# Reading a nanobody–toxin interface, mutation by mutation

The target, a bacterial toxin or one domain of it: MDYVLSRKAEEDVVGIFLEGIQNFGVIQAEEYHSKLNACFEFLAENPMAAAERKEFSPAVRIHPVGVHLVIYRVELPERIFIIRVRHSREDWLDS

The starting binder, a nanobody (VHH) of 122 residues: EVQLVESGGGLVQPGGSLTLSCAASGFTFRILYDAWYRQAPGKKRELVAGILINGKTSYMDSVKGRFTISRDNAKNSVYLQMNSLRAEDTAVYYCARLQIDESRYYRLPGSWGQGTLVTVSS

Here is the predicted structure of the unmutated complex.
Amino acid sequence: MDYVLSRKAEEDVVGIFLEGIQNFGVIQAEEYHSKLNACFEFLAENPMAAAERKEFSPAVRIHPVGVHLVIYRVELPERIFIIRVRHSREDWLDS
Amino acid sequence: EVQLVESGGGLVQPGGSLTLSCAASGFTFRILYDAWYRQAPGKKRELVAGILINGKTSYMDSVKGRFTISRDNAKNSVYLQMNSLRAEDTAVYYCARLQIDESRYYRLPGSWGQGTLVTVSS
């Protein structure tokens, strides 16, 4: 199974990378980005790893990575769709 | 694999202008972000300007209004127009690209290129 990022998730990933460079430097930003990539691949291979959260509309699945949350849904038969990658302390419902 | 080659640097007087070019070679599935960085002697590399997949740009405060980043997807190239150059703009300039490759993986720059030297001196 494959994964695809929403346009907002693409912006989230770029923002995380830029913040990482500014706060921690390029080496740590690349290391964290590798962690994000590994998480996306893991979820693509294990799409049911997180339970569906039906209190949201539409329902989503939420899986942690580092200090971020990967918010996704399963698009059968072939892929997961990564909706957002938000900092775990953010109120991502208001964005 | 994508290679990025910087060019267009040189010696210029304060107040002058230069256009830097970043030529990408190889196949690119989707460009998420292109950026210019610079590194002056004895300083850490810093982000100068960036351009997102949707065309939105960002700049460090000290170059706002003087520098313009742009992308030409047909030529697989990114540009930095530098106007009103100052001595503090002296540095080696590097480009970097965040992209999704043919295998649908995110690719950060694998390594920094040679860069292009900009010297602003009276």
């Amino acid at each position: 199974m494959d994964y695809v990022l929403s346009r907002k998730a693409e912006e989230d990933v770029v923002g995380i990378f830029l913040e990482g460079i500014q706060n921690f430097g390029v080496i740590q930003a690349e290391e964290y980005h590798s962690k994000l990539n590994a998480c996306f691949e893991f979820l693509a291979e294990n799409p049911m790893a997180a339970a569906e959260r039906k209190e949201f509309s539409p329902a989503v699945r939420i899986h942690p990575v580092g200090v971020h949350l990967v918010i996704y849904r399963v698009e059968l038969p072939e892929r997961i769709f990564i909706i957002r990658v938000r900092h775990s302390r953010e109120d991502w419902l208001d964005s | 694999e994508v290679q990025l080659v910087e060019s267009g640097g040189g010696l210029v007087q304060p107040g002058g202008s230069l256009t830097l070019s970043c030529a990408a070679s190889g196949f690119t599935f989707r460009i998420l972000y292109d950026a210019w960085y610079r590194q002056a002697p004895g300083k850490k590399r810093e982000l100068v300007a960036g351009i997102l997949i949707n065309g939105k740009t960002s700049y460090m405060d000290s170059v706002k209004g003087r520098f313009t980043i742009s992308r030409d997807n047909a030529k697989n190239s990114v540009y930095l127009q530098m106007n009103s150059l100052r001595a503090e703009d002296t540095a080696v300039y590097y480009c970097a690209r965040l992209q999704i490759d043919e295998s649908r993986y995110y690719r950060l720059p694998g390594s920094w290129g040679q860069g292009t030297l900009v010297t602003v001196s009276s």

The site is mostly helical. It includes the target's nonpolar Val13, Val14, Phe17, Leu18, Val26 and Phe40, and its polar or charged Arg7, Glu10, Glu30, His33 and Glu41. The target's N-terminus adds Asp2 in a loop and Tyr3 and Leu5 in a strand. Numbering is sequential along each chain and follows no antibody scheme.

The structures and the changes in binding are all computed predictions, not measurements. Each variant is built on and compared with the baseline, the best design so far. The first baseline is the starting nanobody, which the calculation cannot place reliably on the target.

## 1. p.Leu98Ile

Binder Leu98 lies in CDR3 and, without a reliable pose, has no assignable contacts. With isoleucine here, the modelled interface improves, and the mutation joins the baseline. Ile98 rests against target Phe17. The two side chains are equal in size, so branching nearer the backbone probably gives a better fit to that ring.

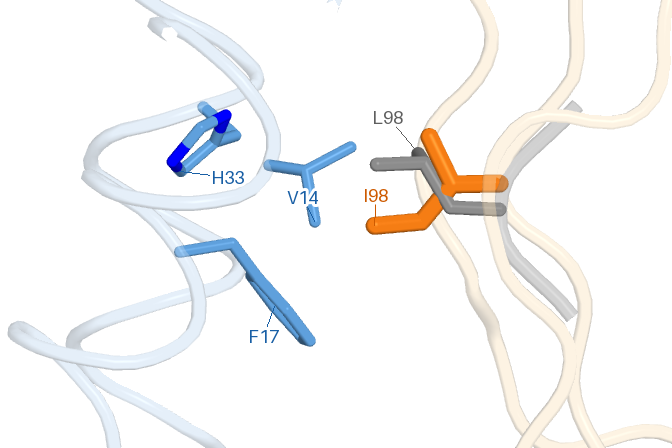
p.Leu98Ile near target Val14, Phe17 and His33, with the old side chain gray, the new one orange and target residues blue. Only one of the repeated predictions is pictured each time, with dashes for its possible hydrogen bonds; only those that persist from model to model count as bonds in the text.

## 2. p.Arg107His

Arg107 in CDR3 only grazes target Asn37 and Glu41. Histidine leaves predicted affinity about level, so the baseline keeps arginine. His107 has no consistent partner. Elsewhere, binder Trp112 gains packing against target Val26 and a hydrogen bond to target Glu30, while binder Leu47 loses target Ile21. The arginine appears to contribute little.

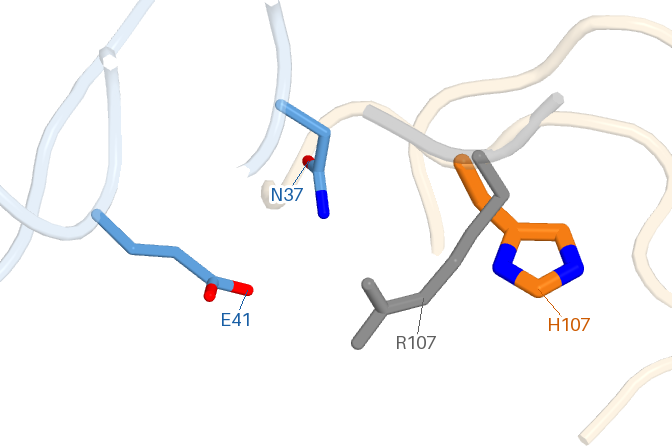
p.Arg107His beside target Asn37 and Glu41.

## 3. p.Tyr33Ala, p.Tyr105Gly, p.Leu108Ile

Tyr33 in CDR1 covers target Val14 and Leu18. In CDR3, Tyr105 leans on target Tyr3 and Leu108 on target His33. The calculation disfavors this combination and finds no dependable pose. Removing two aromatic rings plausibly costs packing, though no single mutation can be blamed.

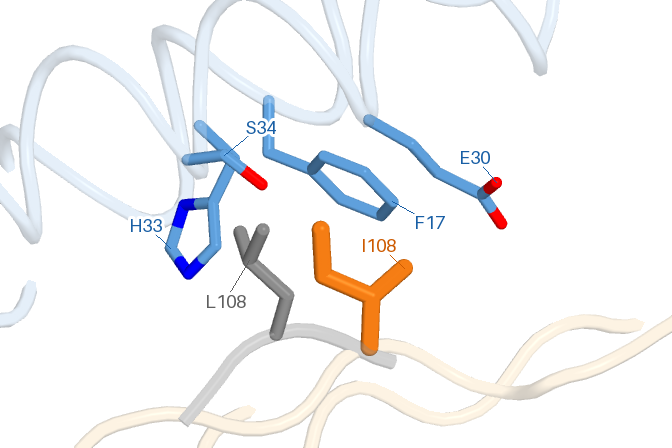
p.Leu108Ile with target Phe17, Glu30, His33 and Ser34.

## 4. p.Arg30Glu, p.Tyr33Ile, p.Tyr106Val

Arg30 in CDR1 forms a salt bridge with target Glu10 and lies against target Arg7 despite their like charges. Binder Tyr33 covers target Val14 and Leu18. Tyr106 in CDR3 packs against target Val13, His33 and Phe40, hydrogen-bonds to that histidine, and makes a backbone hydrogen bond to target Tyr3.

Predicted affinity falls sharply, and the placement becomes uncertain. A glutamate could repel target Glu10, and valine lacks tyrosine's reach and hydroxyl, but these effects cannot be separated here.

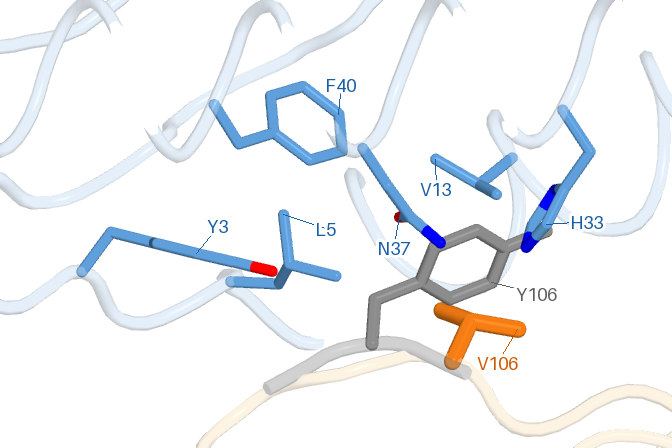
p.Tyr106Val among target Tyr3, Val13, His33 and Phe40.

## 5. p.Arg30Tyr

This time binder Arg30, the partner of target Glu10, changes alone. The modelled interface deteriorates, leaving no trustworthy contacts to inspect. Tyrosine offers packing surface but no positive charge, so the lost salt bridge is a likely cause.

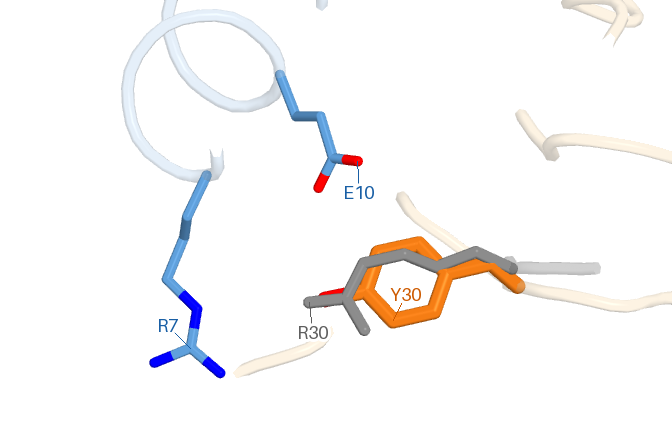
p.Arg30Tyr beside target Arg7 and Glu10.

## 6. p.Gly110Tyr

Gly110 in CDR3 makes no lasting contact with the target. Tyrosine is strongly disfavored by the calculation, and no clear pose remains. Lost contacts at this position cannot explain the result. The large, rigid ring may not fit the loop in its present shape.

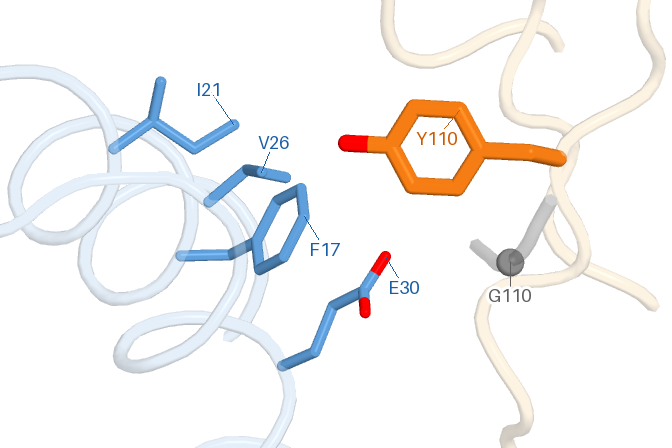
p.Gly110Tyr with target Phe17, Ile21, Val26 and Glu30.

## 7. p.Tyr33Leu

Binder Tyr33 sits against target Val14 and Leu18. With leucine, the modelled interface is about as good as before, and the baseline stands. Leu33 meets target Phe17 instead, suggesting that this nonpolar patch accepts more than one hydrophobic shape.

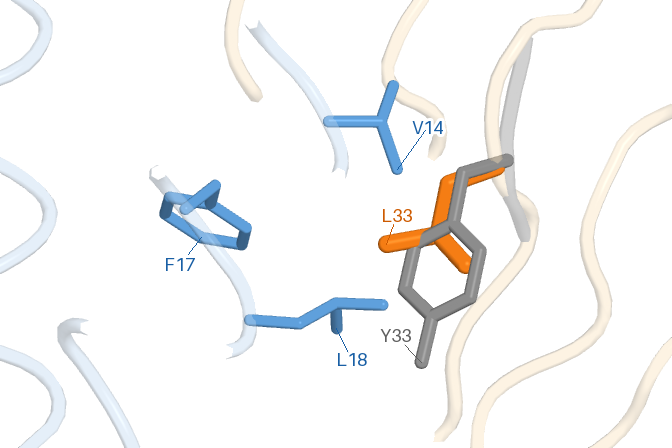
p.Tyr33Leu near target Val14, Phe17 and Leu18.

## 8. p.Arg30Ser

Serine replaces binder Arg30, which reaches target Arg7 and Glu10. Predicted affinity falls steeply, and the binder has no settled position. Serine gives up both charge and length, which may be why it fares worse than tyrosine here.

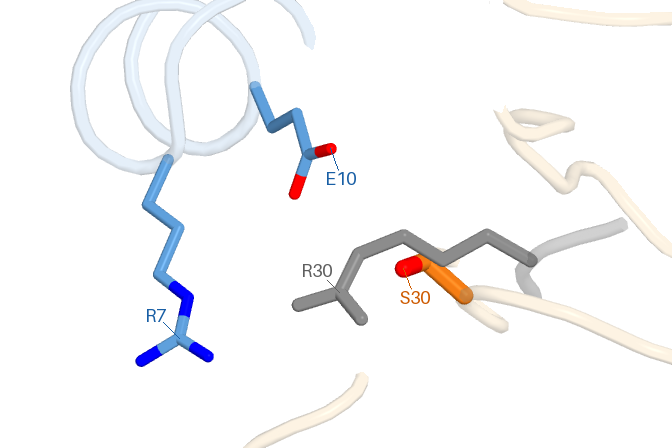
p.Arg30Ser beside target Arg7 and Glu10.

## 9. p.Tyr106Glu

Binder Tyr106 lodges its ring among target Val13, His33 and Phe40. The calculation disfavors glutamate and yields no reliable pose. A carboxylate is costly to strip of water and probably suits these largely nonpolar surroundings poorly.

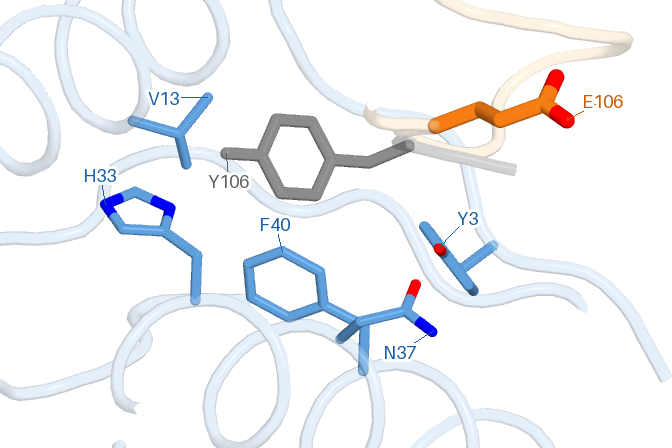
p.Tyr106Glu laid onto the baseline pose, with target Tyr3, Val13, His33 and Phe40.

## 10. p.Tyr33Ala, p.Leu108Ile, p.Gly110Glu

Binder Tyr33 touches target Val14 and Leu18, binder Leu108 touches target His33, and binder Gly110 has no regular partner. The modelled interface deteriorates and its geometry becomes unclear. The first two mutations also occur in variant 3, which casts suspicion on them without isolating either.

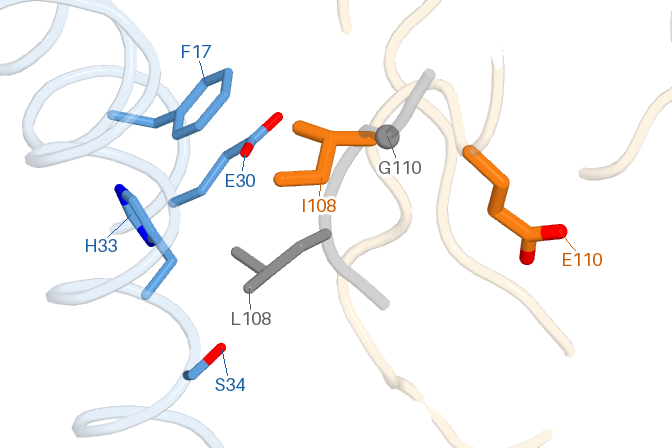
p.Leu108Ile and p.Gly110Glu with target Phe17, Glu30, His33 and Ser34.

## 11. p.Arg30Tyr, p.Leu32Asn, p.Tyr106Gln

Leu32 in CDR1 lies against target Glu10 and Val14. It changes together with binder Arg30 and Tyr106, partners of target Glu10 and His33 respectively. A large fall in predicted affinity follows, with no dependable pose. The loss exceeds that of p.Arg30Tyr alone, so one or both amides probably sacrifice useful packing.

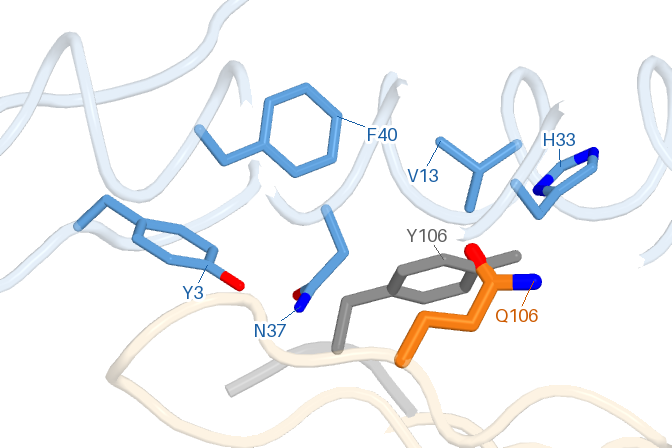
p.Tyr106Gln laid onto the baseline pose, with target Tyr3, Val13, His33 and Phe40.

## 12. p.Tyr105Pro, p.Pro109Leu, p.Gly110Leu

Of these CDR3 residues, only Tyr105 has a steady contact, with target Tyr3. The calculation neither favors nor disfavors the variant, so it is not carried forward.

The pose shifts. Binder Pro105 just brushes target Tyr3, and binder Leu109 finds no stable partner. Binder Leu110, Leu108 and Trp112 pick up target Phe17, Val13 and Val26 respectively, while binder Arg30, Tyr37 and Leu47 lose their packing against target Arg7, Val26 and Ile21. Gains and losses seem to cancel, and in this altered loop position 110 tolerates a sizeable side chain.

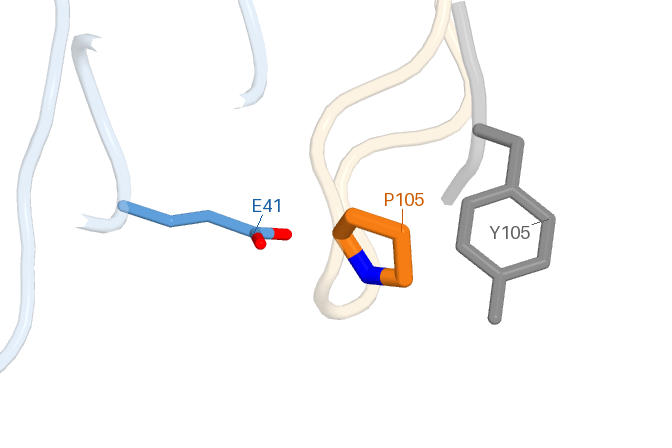
p.Tyr105Pro with target Glu41, the old binder laid onto the new pose.

## 13. p.Tyr106Arg

Binder Tyr106 combines nonpolar packing with a hydrogen bond to target His33. With arginine, the modelled interface deteriorates severely, and no pose can be trusted. Both charges have now fared poorly here, which suggests a preference for the neutral aromatic ring.

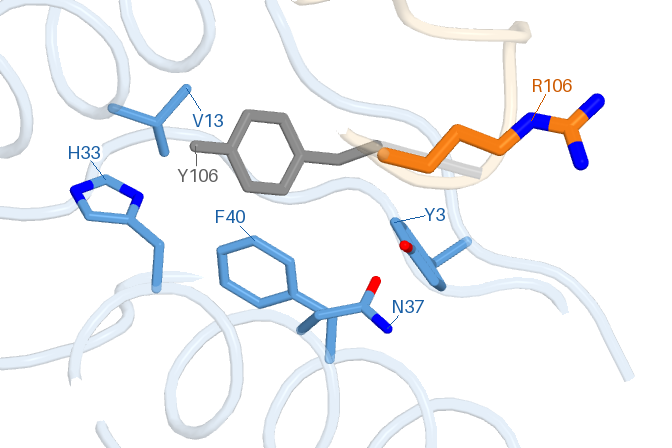
p.Tyr106Arg laid onto the baseline pose, with target Tyr3, Val13, His33 and Phe40.

## 14. p.Ile31Thr, p.Ile98Leu, p.Ile100Val

Ile31 in CDR1 has no consistent contact. In CDR3, Ile98 rests on target Phe17 and Ile100 skims target Glu10. Predicted affinity falls, and the placement is again uncertain. Undoing the mutation from variant 1 is a plausible cause, although the other two may contribute.

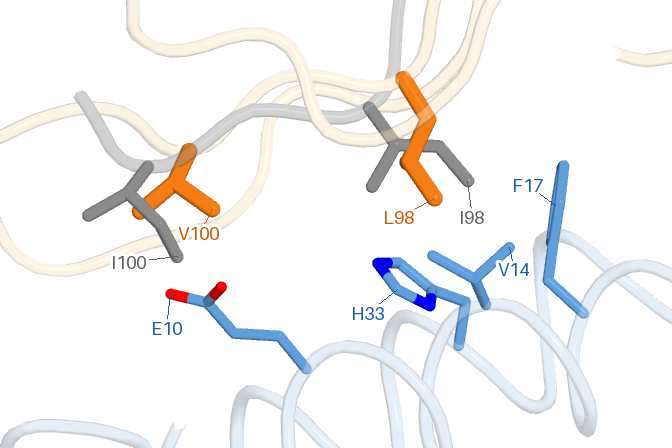
p.Ile98Leu and p.Ile100Val with target Glu10, Val14, Phe17 and His33.

## 15. p.Arg30Lys, p.Leu32Ile, p.Tyr105Asn

Binder Arg30 pairs with target Glu10, binder Leu32 touches target Glu10 and Val14, and binder Tyr105 meets target Tyr3. The variant is disfavored by the calculation and lacks a clear pose. Lysine keeps the charge and isoleucine the nonpolar character, so the cost may lie in their altered shapes or in the lost ring at 105.

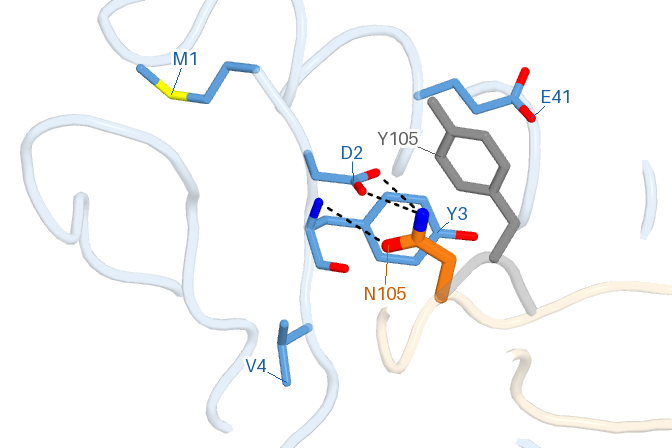
p.Tyr105Asn near target Asp2, Tyr3 and Glu41.

## 16. p.Ser58Asn, p.Tyr105Arg, p.Gly110Ser

Ser58 in CDR2 and Gly110 in CDR3 have no steady partners, while binder Tyr105 leans on target Tyr3. Predicted affinity rises, and all three mutations enter the baseline.

Arg105 keeps the packing against target Tyr3 and adds salt bridges to target Asp2 and Glu41. Binder Asn58 only grazes target Leu18, and binder Ser110 makes no lasting contact. Arginine's long stem and charged tip offer the likeliest explanation, but no variant tests it alone.

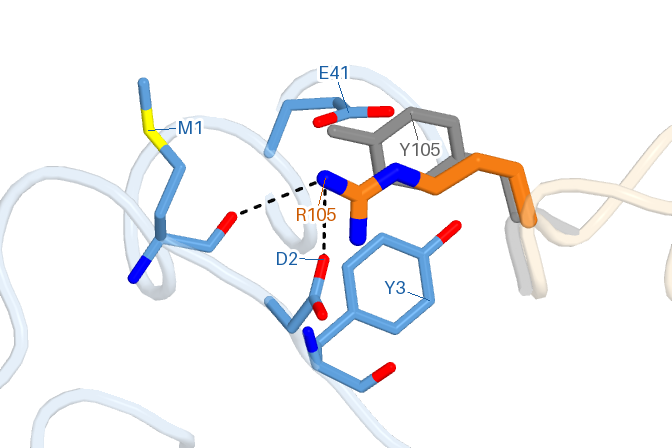
p.Tyr105Arg near target Met1, Asp2, Tyr3 and Glu41.

## 17. p.Leu108Phe

In the current baseline, Leu108 of CDR3 touches target Phe17 and His33. With phenylalanine, the modelled interface improves greatly, and the mutation is kept.

Phe108 lies along target Glu30, His33 and Ser34. Binder Ile98, Tyr106 and Pro109 also gain packing against target Val14, Phe40 and Phe17 respectively. The broad ring probably covers the helix better and helps seat the rest of CDR3.

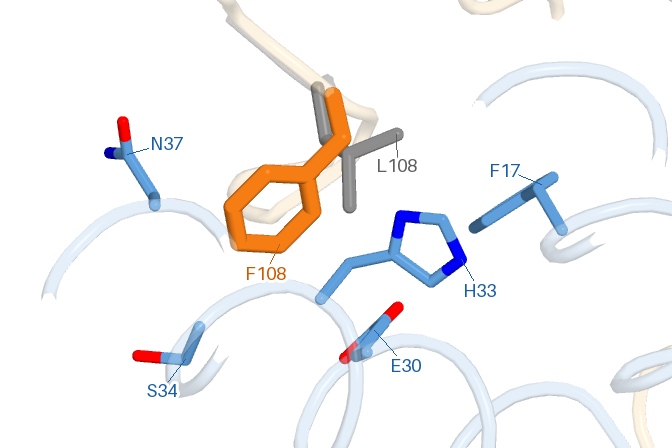
p.Leu108Phe with target Phe17, Glu30, His33, Ser34 and Asn37.

## The resulting design

The best design is variant 17, carrying p.Ser58Asn, p.Leu98Ile, p.Tyr105Arg, p.Leu108Phe and p.Gly110Ser. Its predicted affinity is far above that of the start, and its interface is modelled with confidence.

Its sequence: EVQLVESGGGLVQPGGSLTLSCAASGFTFRILYDAWYRQAPGKKRELVAGILINGKTNYMDSVKGRFTISRDNAKNSVYLQMNSLRAEDTAVYYCARIQIDESRRYRFPSSWGQGTLVTVSS

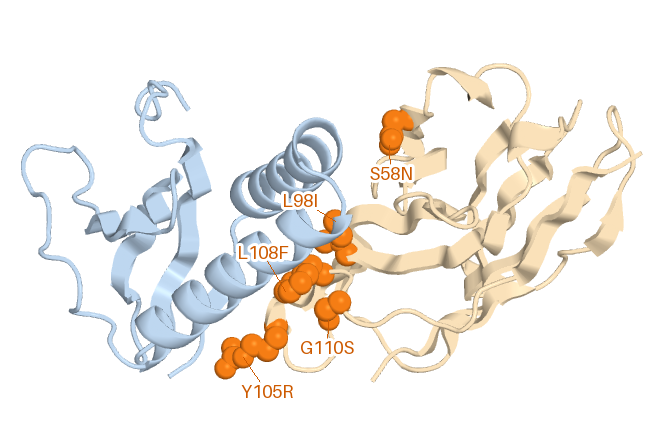
The whole final complex, with the target pale blue, the binder pale orange and side chains that differ from the start as orange spheres.

## What this target wants from a binder

In CDR3, the predictions favor isoleucine at 98 against target Val14 and Phe17, tyrosine at 106 for packing and hydrogen bonds, and phenylalanine at 108 along the helix bearing target His33. Arginine at 105 appears to suit target Asp2 and Glu41, though the evidence comes from a combined variant.

In CDR1, they favor arginine at 30 opposite target Glu10 and hydrophobic side chains at 32 and 33, with tyrosine and leucine about equal at 33. Framework Tyr37, Arg45 and Trp112 complete the interface around target Val26, but their preferences are untested.

The calculations argue against giving up binder Arg30, putting either charge at 106, or placing tyrosine at 110. They also caution against assuming that similar side chains are interchangeable: at 98, the choice between leucine and isoleucine separates an uncertain pose from a defined one.